# Editing a minibinder against a DUF3718 domain-containing protein

The target was a DUF3718 domain-containing protein from Gammaproteobacteria.

Target sequence: MLKITRTVTMLALFICLNSYAENTNVLKIYNQFTAVSAAAGKCMTPSKEDLTAFLANYQMVTTLMYQEVRKRKPNFTEQQAKSAIKIGSDKVTKAVYKVIESESCDSPKIQDLIKRFSVQAKWQPSS

Starting binder: EDDDEDDEDIELTREQTARVFAANDKLMDIAIDLAENATPENEKKKLRKYKRLIRRAIRKVAAQ

Computed backbone of the complex, before any changes:
């Protein structure tokens, strides 16, 4: 009897957890791309092809980030959503620059970002 | 539009790379267009167009 407590409840929690996980993943992924881009500009000389591929992927993730902001803040205008994302990306970028200035490009943290650049650039959805 | 056959592997300098990423407002505008206007039917075509625009922007920065 009490086991019926809710196949529906379990599904609702699963749906909520998926939404929450998707939300958290998008922000995390976006911040990773932003941090990698900041490190790449200071510490790498990527090929034209790799940079193009990286930016195309960053574009897709930025699209997802914008959708997430509009979902969380449906009353935001386009410019308000853009500004919120820019404020967040500027904070991440400045934090990376600060690490580079204090620890150099040889910092394990910066080297991890550099390693990610190639992975993020080479990810291609099937066309 | 002009197709550049010169597919050279010239790496960008660190400053040139940073300048490409600093053009984030343009990338945001493209992201907004994709989010608001893309459909399953045109999404692939829009992504190809924007990838081409990204390549052209990188070439312009590299030429400076």

Every structure and binding outcome here was predicted by computation, and none was measured.

(1) The first candidate carried two edits, D to N at position 29 and R to V at position 55. Binder D29, in helix 2, had formed a salt bridge with target K82, and R55, in helix 3, had rested against target T52. With these edits, the binder was predicted to hold the target less firmly. No reliable bound arrangement emerged, so new contacts could not be read, and neither edit could be singled out. The starting binder remained the working design.

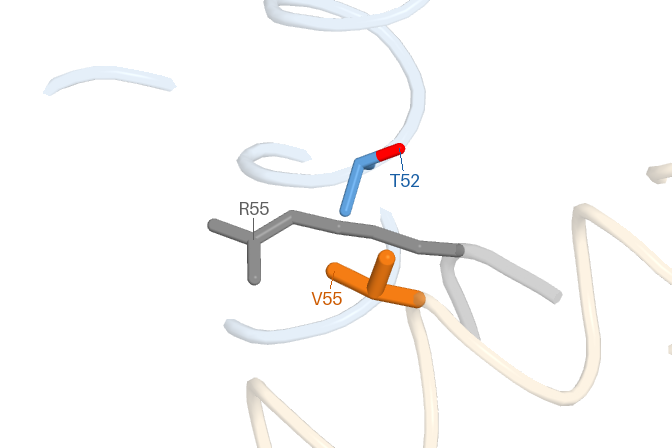
R to V at binder position 55, with the old side chain in gray, the new one in orange and target T52 in blue. The close-ups each come from a single predicted structure, whose polar contacts are dashed; the text counts only contacts that most of the models share.

(2) The next edit was K to L at position 46, where the helix 3 lysine had made no consistent contact with the target. Introducing it greatly increased the binder's predicted affinity. The leucine lay against target M60, and elsewhere binder N24 gained contact with target L55 and a hydrogen bond to target Q59. A nonpolar side chain probably covered the methionine better than a charged one could. This candidate became the working design.

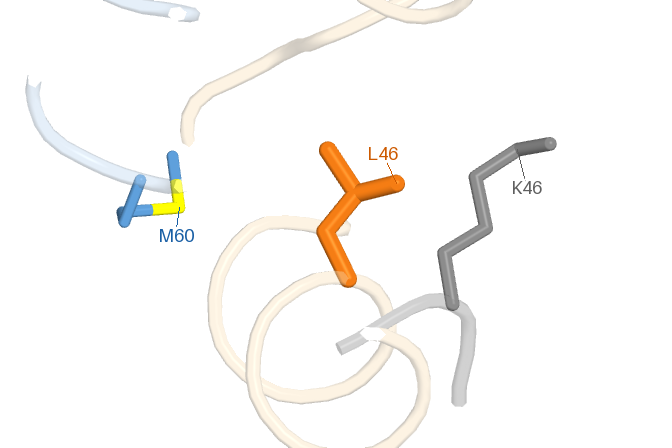
K to L at binder position 46, beside target M60.

(3) The edit L to F at position 27 replaced a helix 2 leucine that had only grazed target Q59. The computed verdict was essentially unchanged binding, and the edit was set aside. The phenylalanine pressed against Q59 and hydrogen-bonded to it through the backbone, but binder N24 lost its own bond to that glutamine. Gains and losses may have cancelled.

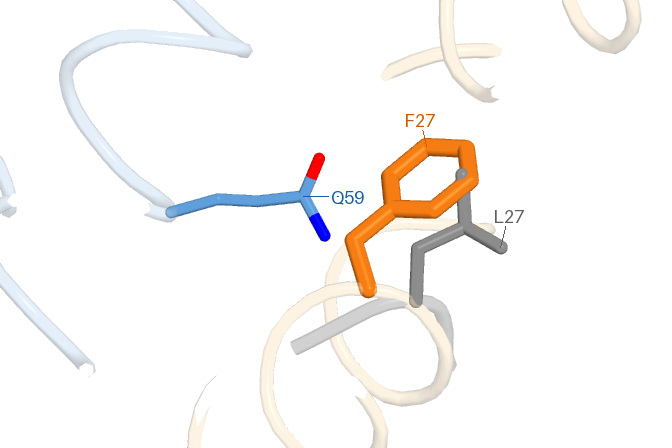
L to F at binder position 27, beside target Q59.

(4) This candidate combined I to T at position 32 with E to D at position 43. Binder I32, in helix 2, had nestled among target T62, Y66 and K82, while E43, in helix 3, had touched target M60 and hydrogen-bonded to S126. With both edits, the modelled binder held the target less firmly, so neither was kept. The threonine no longer reached T62, and the aspartate lost the S126 bond. Reduced nonpolar bulk at position 32 was a plausible cause, though that edit was not tested alone.

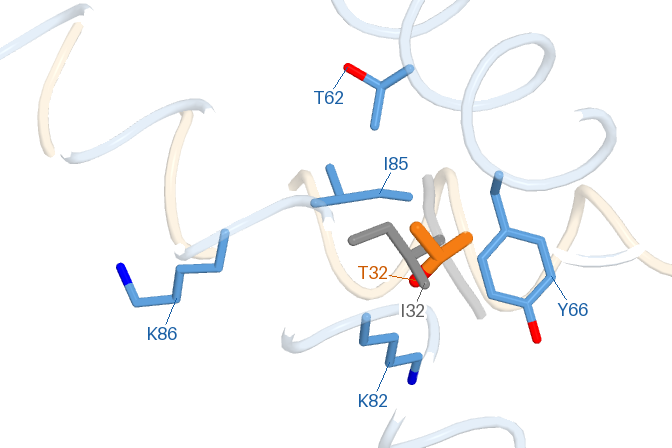
I to T at binder position 32, among target T62, Y66, K82, I85 and K86.

(5) The edit I to Q at position 54 changed a helix 3 residue that had leaned on target T52 and L55. Introducing it sharply decreased the predicted affinity, and the isoleucine stayed. The complex could not be modelled with confidence. Most likely a polar amide was a poor substitute for a hydrocarbon side chain next to the target's leucine.

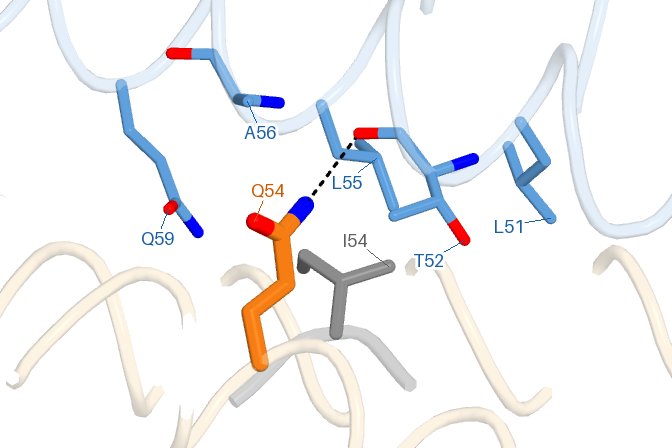
I to Q at binder position 54, with target L51, T52, L55, A56 and Q59.

(6) Next came M to R at position 28 and E to R at position 43. Binder M28, in helix 2, had contacted target Y58, Q59 and T62, and E43 had met target M60 and S126. The predicted verdict was much the same binding, and the working design stood. R28 hydrogen-bonded to target Y30 and Y58 while still lying along Y58 and T62, and R43 stayed against M60. Arginine's long aliphatic stem probably preserved much of the earlier packing.

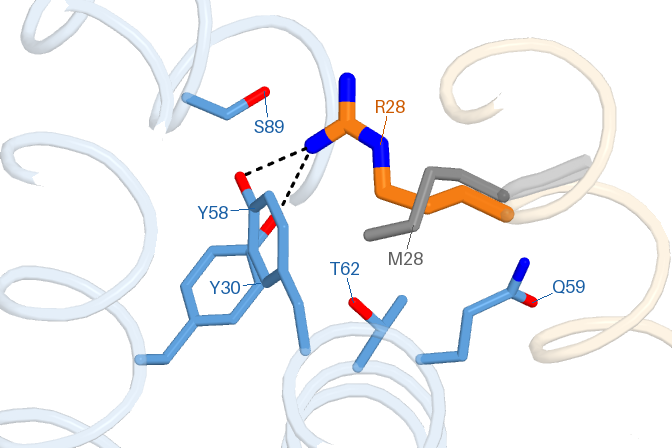
M to R at binder position 28, with target Y30, Y58, Q59, T62 and S89.

(7) The edit D to T at position 33 replaced a helix 2 aspartate that had formed a salt bridge with target K82. With it, the binder was expected to hold the target about as firmly, and it was not adopted. The threonine found no lasting partner, and the bridge between binder D29 and target K86 also disappeared. These charge pairs apparently contributed little, as is common where water competes for them.

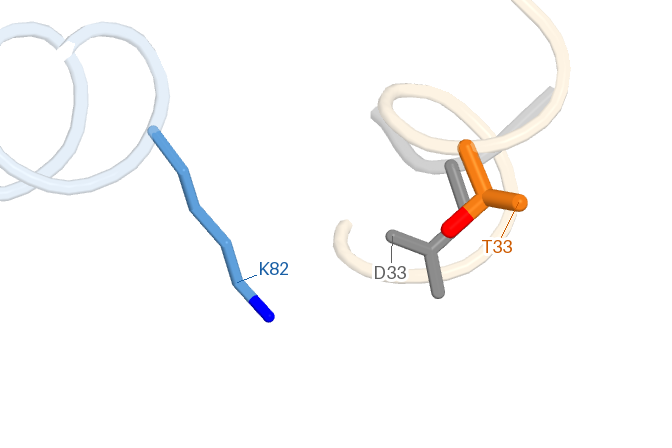
D to T at binder position 33, near target K82.

(8) This candidate paired L to Q at position 27 with E to M at position 43. Binder L27 had brushed target Q59, and E43 had engaged target M60 and S126. Introducing the pair decreased the computed affinity, and both were dropped. The new glutamine hydrogen-bonded to Q59, and the methionine touched target M60 and L64 but gave up the S126 bond. Binder R59 also came near the like-charged target K48. That repulsion, or the cost of stripping water from the glutamine, might have mattered, but the contacts gave no clear explanation.

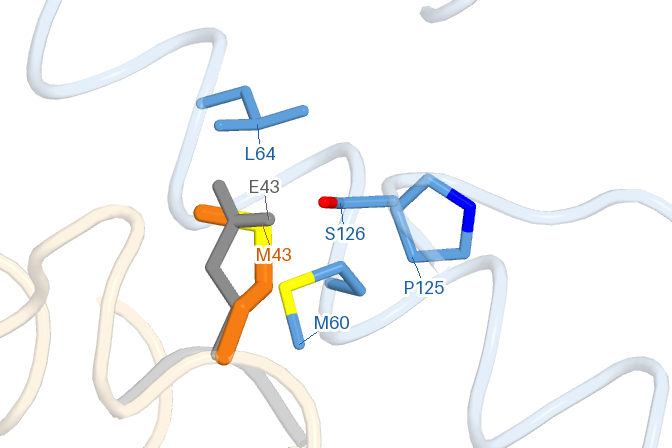
E to M at binder position 43, with target M60, L64, P125 and S126.

(9) The edits here were I to S at position 32 and E to S at position 43. The isoleucine had sat against target T62, Y66 and K82, and the glutamate had reached target M60 and S126. The modelled verdict was greatly reduced binding, so the working design was retained. Binder S32 gained a hydrogen bond to target E78 but lost T62, and S43 only skimmed M60 and P125. Neighbouring hydrogen bonds to target T63 and Y66 vanished too. As in candidate 4, shrinking position 32 may have loosened this end of helix 2, although the second edit could have contributed.

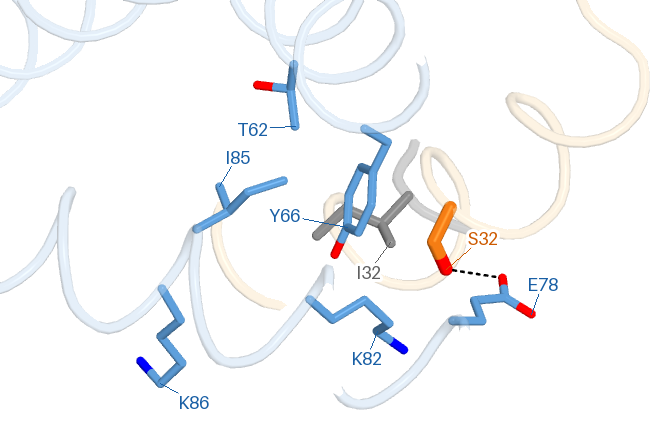
I to S at binder position 32, among target T62, Y66, E78, K82, I85 and K86.

(10) This candidate carried A to G at position 31 and I to V at position 54. Binder A31, in helix 2, had touched target Q59 and made a backbone hydrogen bond to T63, and I54 had met target T52 and L55. With these edits, the binder was predicted to hold the target far less firmly, and neither went forward. The valine kept both partners, but the glycine scarcely reached its own, and binder N24 lost its bond to Q59. Glycine removes a methyl group and tends to destabilize helices, which made it a reasonable suspect, though the smaller valine might also have fitted less snugly.

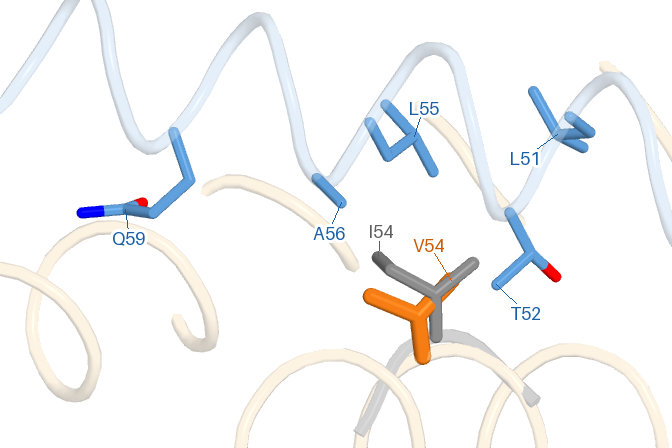
I to V at binder position 54, with target L51, T52, L55, A56 and Q59.

(11) The single edit E to F at position 43 replaced the glutamate that had touched target M60 and bonded to S126. Introducing it left the predicted affinity about unchanged, and the glutamate was retained. The ring lay against target M60 and L64. Either the hydrogen bond was dispensable or the added packing compensated for it. This tolerance suggested, without proving, that the partner edits mattered more in candidates 4, 8 and 9.

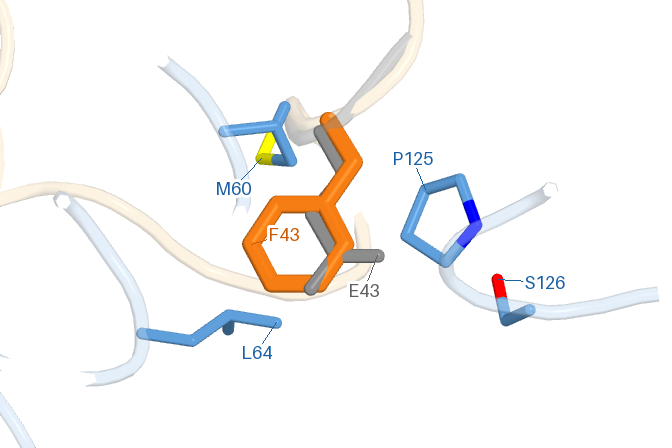
E to F at binder position 43, with target M60, L64, P125 and S126.

(12) Here E to R at position 43 was joined by R to K at position 52. Binder E43 had contacted target M60 and S126, whereas R52, also in helix 3, had no regular target partner. The verdict was roughly unchanged predicted binding, and the edits were not kept. R43 rested on target M60 and P125, and K52 remained unengaged. Position 43 seemed to accept either charge on a long side chain.

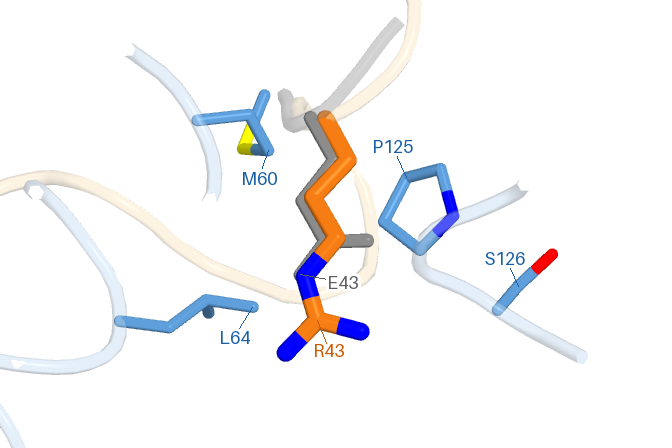
E to R at binder position 43, with target M60, L64, P125 and S126.

(13) This candidate combined A to L at position 35 with L to M at position 47. Binder A35, in helix 2, had fitted against target T63 and Y66 with a backbone hydrogen bond to Q67, and L47, in helix 3, had touched target A56. With the pair, the modelled binder held the target much less firmly, and both were discarded. The methionine kept A56 and added target M60, but the new leucine retained only T63, and binder E36 lost its salt bridge to target R70. Leucine was perhaps too bulky for the alanine's site, although the two effects were not separated.

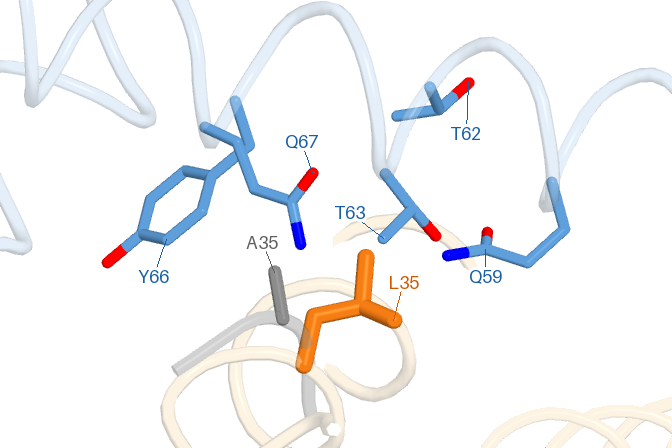
A to L at binder position 35, with target Q59, T62, T63, Y66 and Q67.

(14) The edit L to P at position 46 replaced the leucine that had covered target M60. Introducing it greatly decreased the expected affinity, so the leucine stayed. The proline hardly reached M60, and helix 2 lost contacts with target T63, Y66 and K86. Because proline lacks the backbone hydrogen that a helix needs, it probably distorted helix 3 as well as uncovering the methionine.

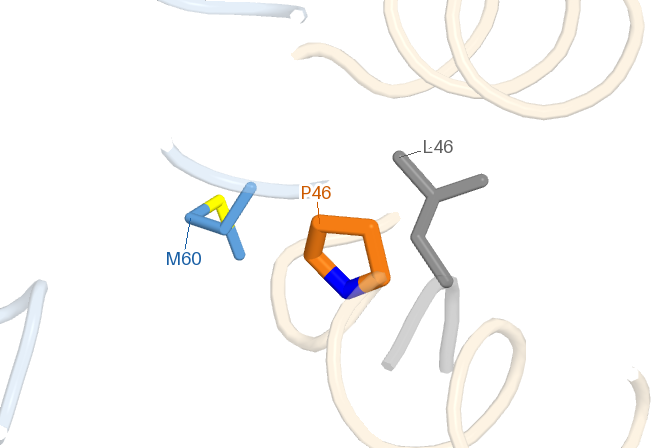
L to P at binder position 46 beside target M60, with the old binder laid onto the new pose.

(15) The edits D to Y at position 29 and D to Y at position 33 replaced aspartates that had formed salt bridges with target K86 and K82, respectively. The computed verdict was much weaker binding, and the aspartates were kept. Neither tyrosine settled against the target, and contacts shifted along helix 2. Candidate 7 had lost both bridges without evident cost, so their loss alone was an unlikely explanation. The bulky rings, or removal of both negative charges near the lysines, may have been responsible.

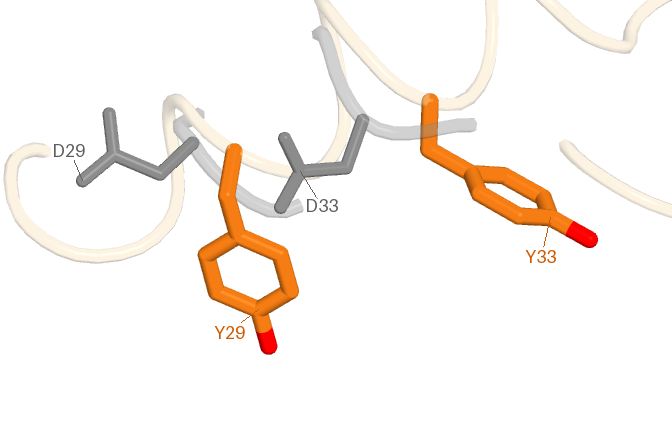
D to Y at binder positions 29 and 33, with the old binder laid onto the new pose and no target residue close enough to draw.

(16) This candidate joined T to S at position 17 with L to F at position 27. Binder T17, in helix 2, had lightly brushed target A40, M44, T45 and P46, and L27 had grazed target Q59. With these edits, the binder was predicted to hold the target more firmly, and both entered the working design. The serine settled against T45 and the phenylalanine against Q59, while binder D7, I10 and E11 gained backbone-mediated hydrogen bonds with target K48. Since the phenylalanine alone had made little difference, the serine, by itself or in combination, probably helped the binder's N-terminal segment to seat.

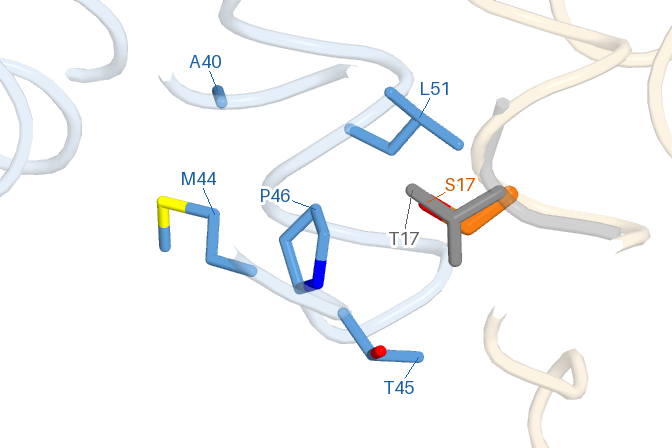
T to S at binder position 17, with target A40, M44, T45, P46 and L51.

Candidate 16 was the best design overall, with far better predicted binding than the start and a confidently modelled interface. It carried T to S at position 17, L to F at position 27 and K to L at position 46.

Final binder: EDDDEDDEDIELTREQSARVFAANDKFMDIAIDLAENATPENEKKLLRKYKRLIRRAIRKVAAQ

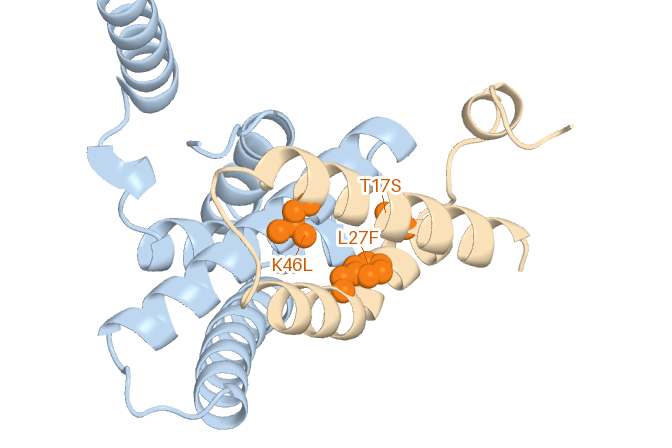
The whole final complex, with the target in pale blue, the binder in pale orange and the side chains that differ from the start as orange spheres.

Against this target, the predictions favored a largely nonpolar face built from binder helices 2 and 3. The clearest preferences were leucine at position 46 against target M60 and isoleucine at position 54 against target T52 and L55. Paired edits also pointed to isoleucine at position 32, alanines at positions 31 and 35, and serine at position 17 alongside phenylalanine at position 27. In the final model, binder F21 sat among target residues including A40, L51, F54 and L55, and binder N24, E36 and Y50 made polar links to target Q59, R70 and T63, respectively, though none of these binder positions was varied.

Binder position 43 tolerated large side chains of either charge or none, and an added hydrogen bond was no guarantee of stronger predicted binding. The predictions disfavored proline at position 46 and glutamine at position 54. With the caution due to paired edits, they also argued against small polar residues at position 32, glycine at 31, extra bulk at 35, glutamine at 27, and tyrosines in place of both aspartates facing target K82 and K86.